Student: The target is the UBN2 domain-containing protein from Cajanus cajan: MWDTLKVTHEDTNDVKRSRRNTLTHEYELFRMNQNESIENMQKRFTHIINNLSSLGKVFPNEDLINKFLRCLSRE

The starting nanobody, numbered sequentially, is: QVQLQESGGGLVQPGGSLRLSCAASGRTSSSLVMGWFRQAPGKGREFVASILTGLDLTDYTDSVKGRFTISRDNAKNTMYLQMNNLKPEDTATYYCARHRPYGSITIPESYDHWGQGTQVTVSS

Structure prediction before any mutation:
Amino acid sequence: MWDTLKVTHEDTNDVKRSRRNTLTHEYELFRMNQNESIENMQKRFTHIINNLSSLGKVFPNEDLINKFLRCLSRE
Amino acid sequence: QVQLQESGGGLVQPGGSLRLSCAASGRTSSSLVMGWFRQAPGKGREFVASILTGLDLTDYTDSVKGRFTISRDNAKNTMYLQMNNLKPEDTATYYCARHRPYGSITIPESYDHWGQGTQVTVSS
């Protein structure tokens, strides 16, 4: 279970920081998988972005759009 | 081949509203990013708004934020631009366009298909 519980103390802040770093790395490496539908790719991207937002890391919409487009497979 | 057709332009008083439509057609007419641009006489095409379908991520040029809303009905292959609180400086020919997979969403050269344009005139 991904831990979406509230962050309310120092130990929780360390967990939050570690998850943010992990998700940021996933965002940086994000790419279309082999034989993946664009719909599924969008769901995976949305999951990363929403979880980063809940951990305090947000991106301008222009940057998100351009990032997603750069990650598409040429087929 | 993709074809784009704008509609909904017209003459409106300052403070008024218009809704532009962009119908897409063709065997492979779906696109991930669609955009609206506008061109006033003697000027280049200016980015207005864009939408990434499925994610509902939208972007707007600063001068229209809070007044214009881009949306898409994927079942109808139609994109919309709701324009509220129109000002004389919004007067232009409005074009819808399909984004290539490469390049910035705000640059006209990054779009490979364009509609014919629809005139929006905001005048007293």

All structures and changes in binding here are computed predictions, with no measurement to confirm them.

The first candidate is Asp59→Lys in the binder's CDR2, where the aspartate lies against the target's similarly charged Glu62. What happens?

Tutor: Predicted affinity stays about level, so the starting design remains the parent. Lys59 forms a salt bridge with Glu62, but binder Ile105 loses its contact with that glutamate, which may offset the gain.

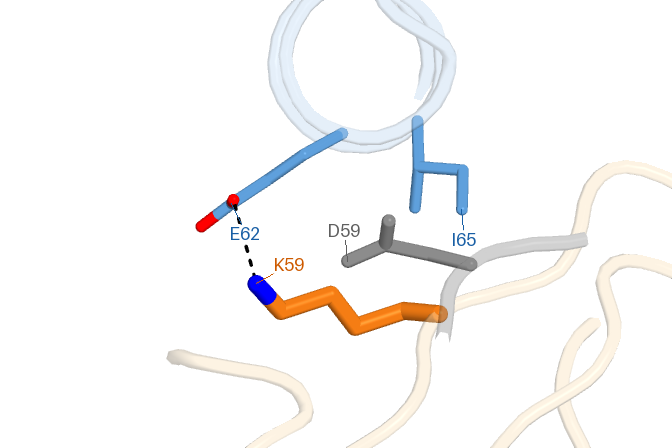
Asp59→Lys near target Glu62 and Ile65, with the old side chain gray, the new one orange and target residues blue. Here and below, any dashes link polar atoms that lie close in one sampled model; the text follows the consensus of the predictions, so the two can differ.

Student: What about Leu57→Asp/Ile105→Leu? Leu57 rests on target Leu64 and Ile65, and Ile105, in CDR3, on Glu62 and Ile65.

Tutor: Computed binding goes down, and the candidate cannot be placed reliably on the target. A charge beside hydrophobic side chains is plausibly costly, though the altered branching at 105 could also matter.

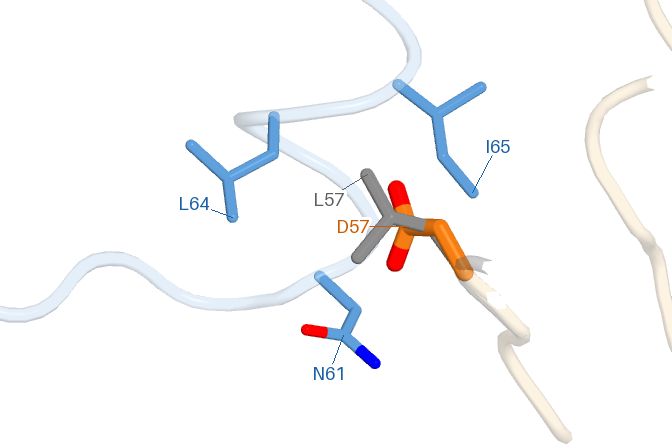
Leu57→Asp laid onto the parent's pose, with target Asn61, Leu64 and Ile65.

Student: Gly54→Asn/Asp59→Arg changes a CDR2 glycine that grazes target Gln42, plus the aspartate beside Glu62. How does it fare?

Tutor: It is expected to be a weaker binder. Its position on the target is uncertain, so contacts cannot tell us which swap is responsible.

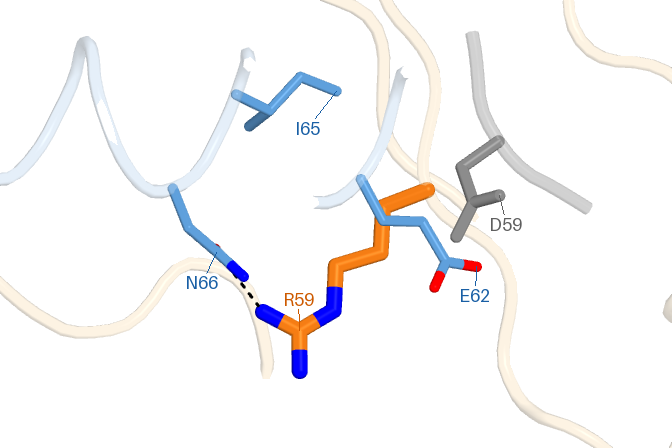
Asp59→Arg with target Glu62, Ile65 and Asn66.

Student: And Ser50→Arg/Thr53→Gln in CDR2? Ser50 just reaches target Ile65, while Thr53 has a backbone hydrogen bond with Gln42.

Tutor: Predicted affinity falls, and no dependable arrangement emerges. Both replacements are longer and might crowd the loop against the target.

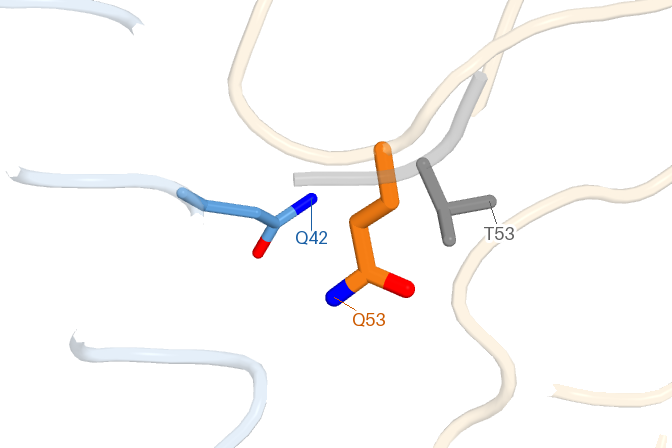
Thr53→Gln beside target Gln42.

Student: Leu52→Ile/Leu55→Tyr alters two CDR2 leucines. The first lies on target Ile65 and Phe68, the second on Gln42, Phe45 and Phe68. What is the result?

Tutor: The pair is computed to be unfavorable, with no trustworthy pose. This largely hydrophobic patch may be sensitive to isoleucine's branching, tyrosine's bulk or both.

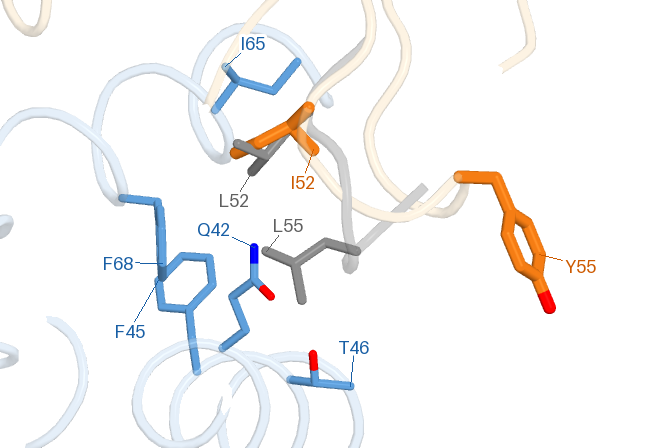
Leu52→Ile/Leu55→Tyr laid onto the parent's pose, with target Gln42, Phe45, Ile65 and Phe68.

Student: What does Gly54→Leu/Gly103→Leu do? Gly54 brushes target Gln42, and Gly103, in CDR3, brushes Asn66.

Tutor: Computed binding goes down, and the docking is uncertain. Glycine allows tight turns and close approaches, so leucine may be hard to accommodate in one or both loops.

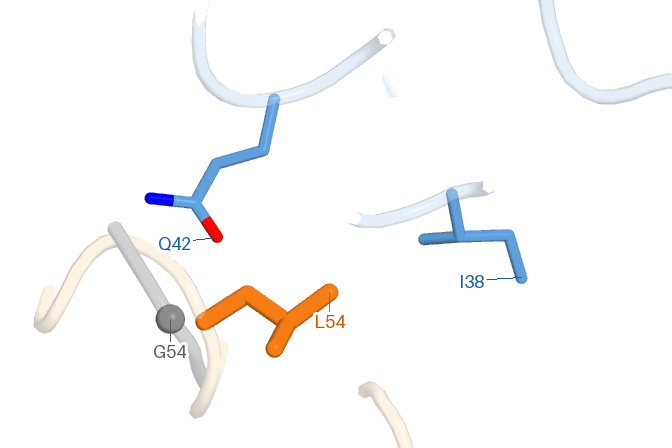
Gly54→Leu near target Ile38 and Gln42.

Student: Pro101→Leu replaces a CDR3 proline in faint contact with target Leu69. How does that compare?

Tutor: Predicted affinity rises sharply, and this candidate becomes the parent. Leu101 settles against target Leu72, and binder Ile105 gains a backbone hydrogen bond with Asn66, although binder Leu55 loses its packing against Phe45 and Phe68. Leucine probably helps through hydrophobic contact, and removing proline's rigid ring may let CDR3 fit more closely.

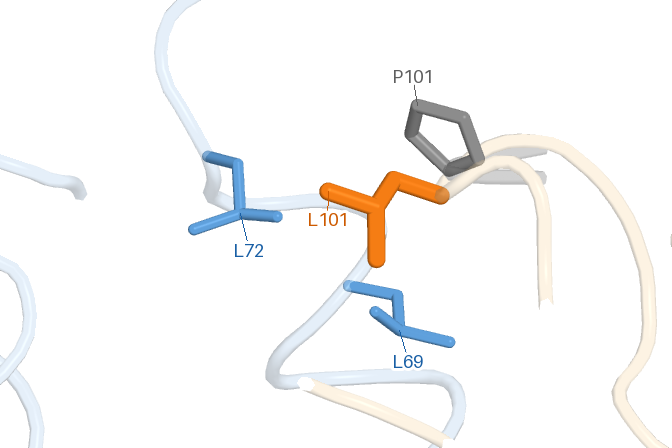
Pro101→Leu with target Leu69 and Leu72.

Student: Consider Leu32→Arg/Gly54→Asp. In this parent, CDR1's Leu32 lightly touches target Ile38, Gln42, Phe68, Leu69 and Leu72, while Gly54 still grazes Gln42.

Tutor: It is expected to be a much weaker binder, and has no reliable placement. Arginine likely suits those mostly nonpolar surroundings poorly, but losing the glycine could contribute too.

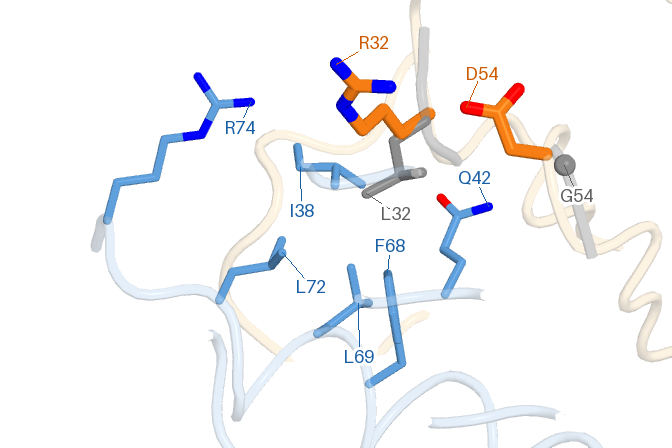
Leu32→Arg/Gly54→Asp with target Ile38, Gln42, Phe68, Leu69, Leu72 and Arg74.

Student: What about Ser104→Thr in CDR3, where the serine skims target Glu62 and Asn66?

Tutor: Computed binding is essentially unchanged, and the swap is not kept. Thr104 only skims Asn66, so its extra methyl group seems to add little here.

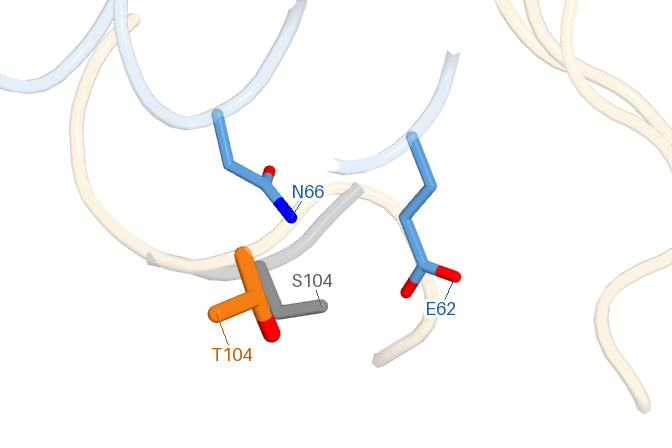
Ser104→Thr near target Glu62 and Asn66.

Student: Thr53→Ser/Leu55→Asn changes two neighbors of target Gln42: Thr53 holds it through a backbone hydrogen bond, and Leu55 leans on it. What follows?

Tutor: The modelled interface deteriorates. Ser53 keeps the backbone bond, while Asn55 trades packing against Gln42 for a hydrogen bond to target Thr46. Both swaps remove nonpolar surface, which the new bond may not repay.

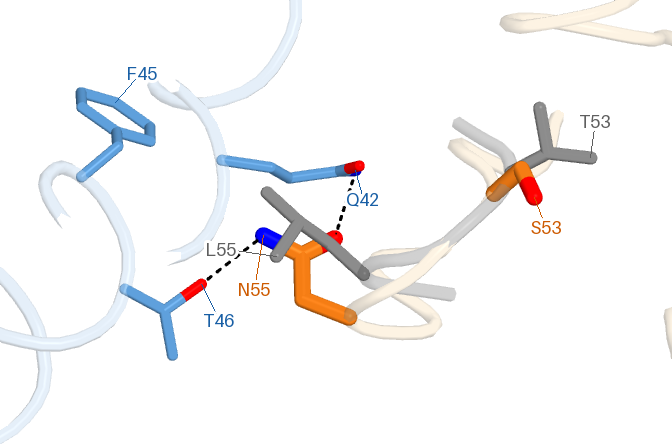
Thr53→Ser/Leu55→Asn with target Gln42, Phe45 and Thr46.

Student: And Val33→Ile/Leu52→Ile? Val33, in CDR1, sits against target Leu69, and Leu52 against Ile65 and Phe68.

Tutor: Predicted affinity falls. Both isoleucines keep those partners, and binder Leu55 regains Phe68. However, binder Asp59 and Ile105 stop packing against target Glu62, and Ile105 loses its backbone bond with Asn66. The new shapes may nudge the binder enough to loosen contacts elsewhere.

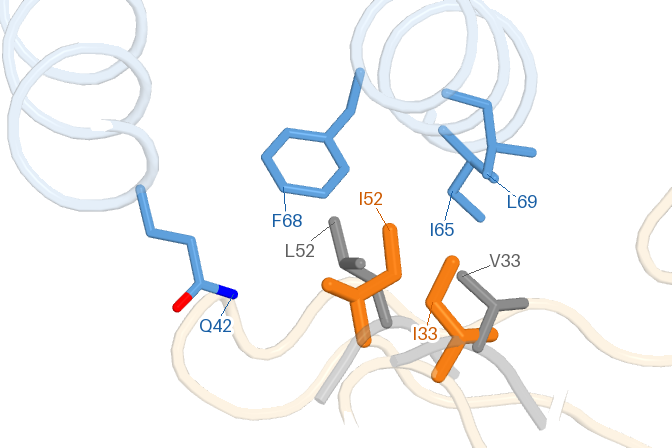
Val33→Ile/Leu52→Ile with target Gln42, Ile65, Phe68 and Leu69.

Student: Gly54→Ser changes only the glycine that grazes target Gln42. How does it do?

Tutor: The swap is computed to be unfavorable. Ser54 makes a hydrogen bond to Gln42, but binder Thr53 loses its backbone bond to the same residue, apparently a poor exchange.

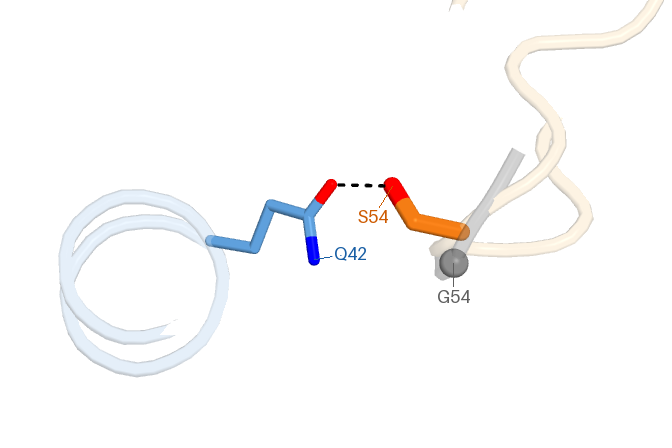
Gly54→Ser beside target Gln42.

Student: What of Leu32→Glu/Gly103→Leu? Leu32 sits loosely among target Ile38, Gln42, Phe68, Leu69 and Leu72, and Gly103 just reaches Asn66 and Leu69.

Tutor: Computed binding goes down steeply, leaving no credible pose. Charge of either sign may be unwelcome at 32, though both candidates that put one there also replace a glycine.

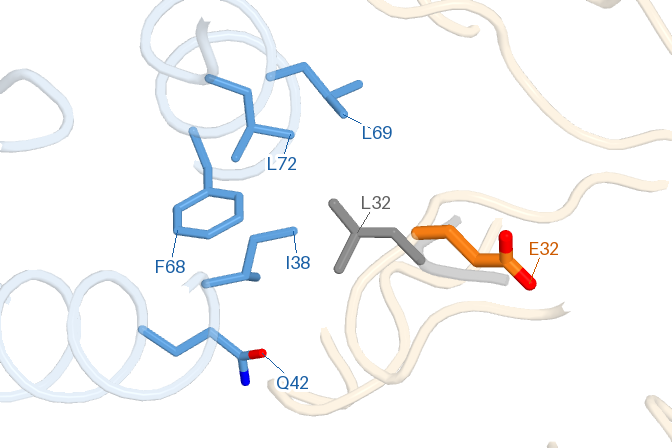
Leu32→Glu with target Ile38, Gln42, Phe68, Leu69 and Leu72.

Student: In Leu55→Val/Thr106→Arg, the leucine rests on target Gln42, and the CDR3 threonine hardly reaches Glu62. What is the effect?

Tutor: The modelled interface improves, and both swaps pass into the parent. Val55 keeps the Gln42 contact, while Arg106 lies against Glu62 and forms a salt bridge with it. That charge pairing is a plausible contributor, but neither swap is tested alone.

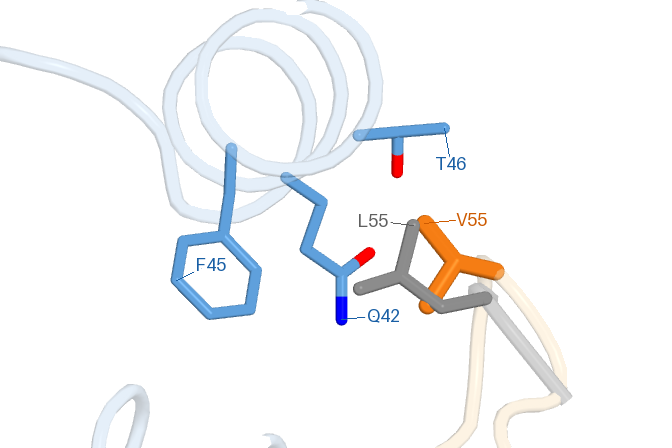
Leu55→Val with target Gln42, Phe45 and Thr46.

Student: Gly54→Tyr puts an aromatic ring where the glycine brushes target Gln42. What happens?

Tutor: Predicted affinity falls a long way. Tyr54 packs against Gln42, both it and Val55 make backbone hydrogen bonds there, and binder Leu57 gains target Asn61. Yet binder Thr53 loses its bond with Gln42, and Leu52 its packing against target Ile65. As with serine, a side chain at 54 seems to displace interactions worth more than those it adds.

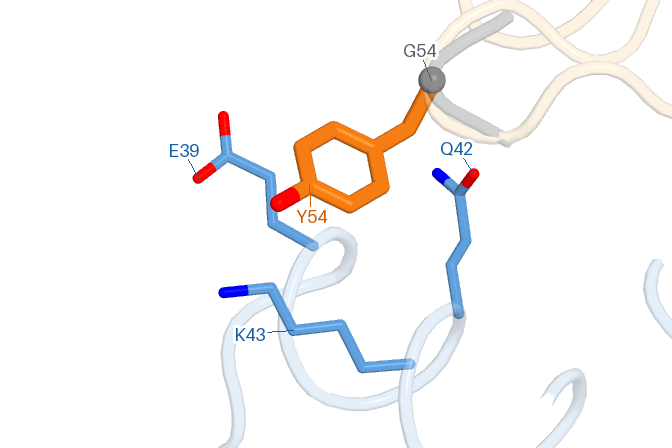
Gly54→Tyr near target Glu39, Gln42 and Lys43.

Student: How about Leu52→Lys/Gly103→Lys? Leu52 covers target Ile65 and Phe68, and Gly103 has a glancing contact with Asn66.

Tutor: This pair is computed to be strongly unfavorable, and its binding geometry is unresolved. Burying a charge at 52 is probably costly, and position 103 may lack room for lysine.

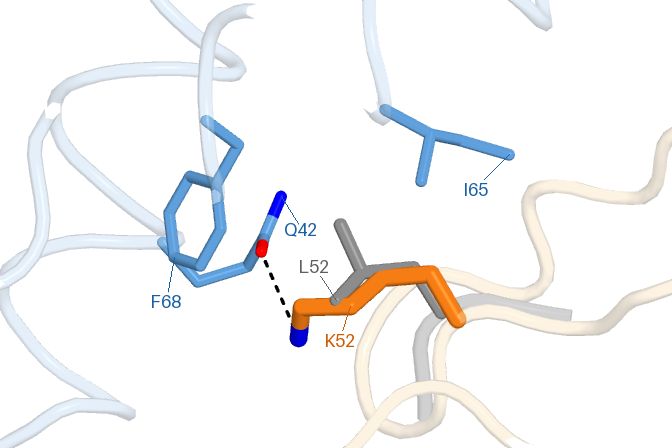
Leu52→Lys with target Gln42, Ile65 and Phe68.

Student: Take Asp59→Lys/Ile105→Val. Asp59 adjoins target Glu62, while Ile105 contacts Glu62, Ile65 and Asn66 and has a backbone bond with that asparagine.

Tutor: The candidate is expected to be a far weaker binder, with no dependable pose. Lys59 alone makes little difference in the starting design, which casts suspicion on shortening Ile105. Still, the lysine could behave differently now that binder Arg106 pairs with Glu62.

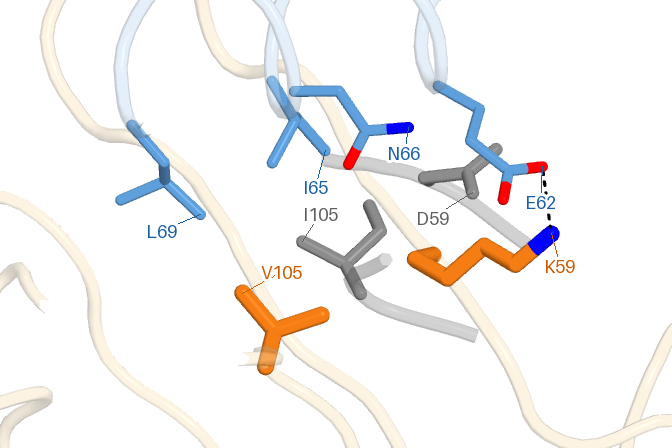
Asp59→Lys/Ile105→Val with target Glu62, Ile65, Asn66 and Leu69.

Student: And Leu57→Ile/Ser104→Thr? Leu57 lies on target Leu64 and Ile65, and Ser104 skims Glu62 and Asn66.

Tutor: Computed binding goes up, and both swaps are kept. Ile57 retains leucine's partners and adds target Asn61, while Thr104 packs against Asn66. Elsewhere, binder Leu32 gains packing with target Phe68, and binder His99 with Leu69. Thr104 alone is neutral in an earlier parent, so the gain may come from Ile57's shape or from the combination.

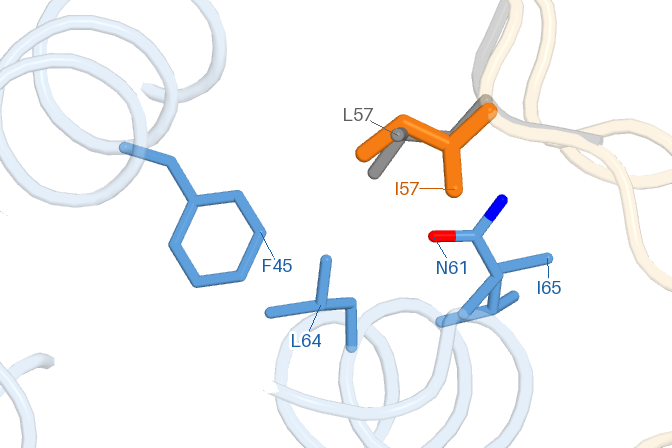
Leu57→Ile with target Phe45, Asn61, Leu64 and Ile65.

Student: Which design is best overall?

Tutor: The one carrying Leu55→Val/Leu57→Ile/Pro101→Leu/Ser104→Thr/Thr106→Arg. It has a confidently modelled interface and is expected to be a far stronger binder than the start. Its sequence is: QVQLQESGGGLVQPGGSLRLSCAASGRTSSSLVMGWFRQAPGKGREFVASILTGVDITDYTDSVKGRFTISRDNAKNTMYLQMNNLKPEDTATYYCARHRLYGTIRIPESYDHWGQGTQVTVSS

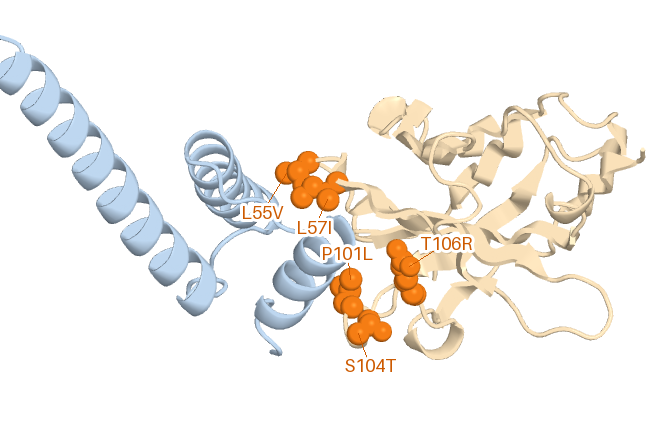
The final complex, with the target pale blue, the binder pale orange and side chains that differ from the start as orange spheres.

Student: So what does this target want from a binder?

Tutor: The predictions favor aliphatic side chains over its hydrophobic face: binder Leu32 on target Ile38, Phe68 and Leu72, Val33 on Leu69, Leu52 on Ile65 and Phe68, and Ile57 and Ile105 around Ile65. Binder Leu101, reaching target Leu72, is the clearest single gain.

At the polar edges, they favor keeping the backbone hydrogen bonds of binder Thr53, Thr58 and Ile105 with target Gln42, Asn61 and Asn66, respectively. The best design also sets its Val55 against Gln42, its Thr104 against Asn66 and its positive Arg106 against Glu62, though each arrives with another swap.

They disfavor replacing binder Gly54, even when new contacts appear. Less certainly, since the evidence comes from paired swaps, they argue against charges at binder positions 32, 52 and 57, isoleucine at 52, bulk at 103 and changes to Ile105. In these models, an added hydrogen bond or salt bridge has to be weighed against the contacts it displaces.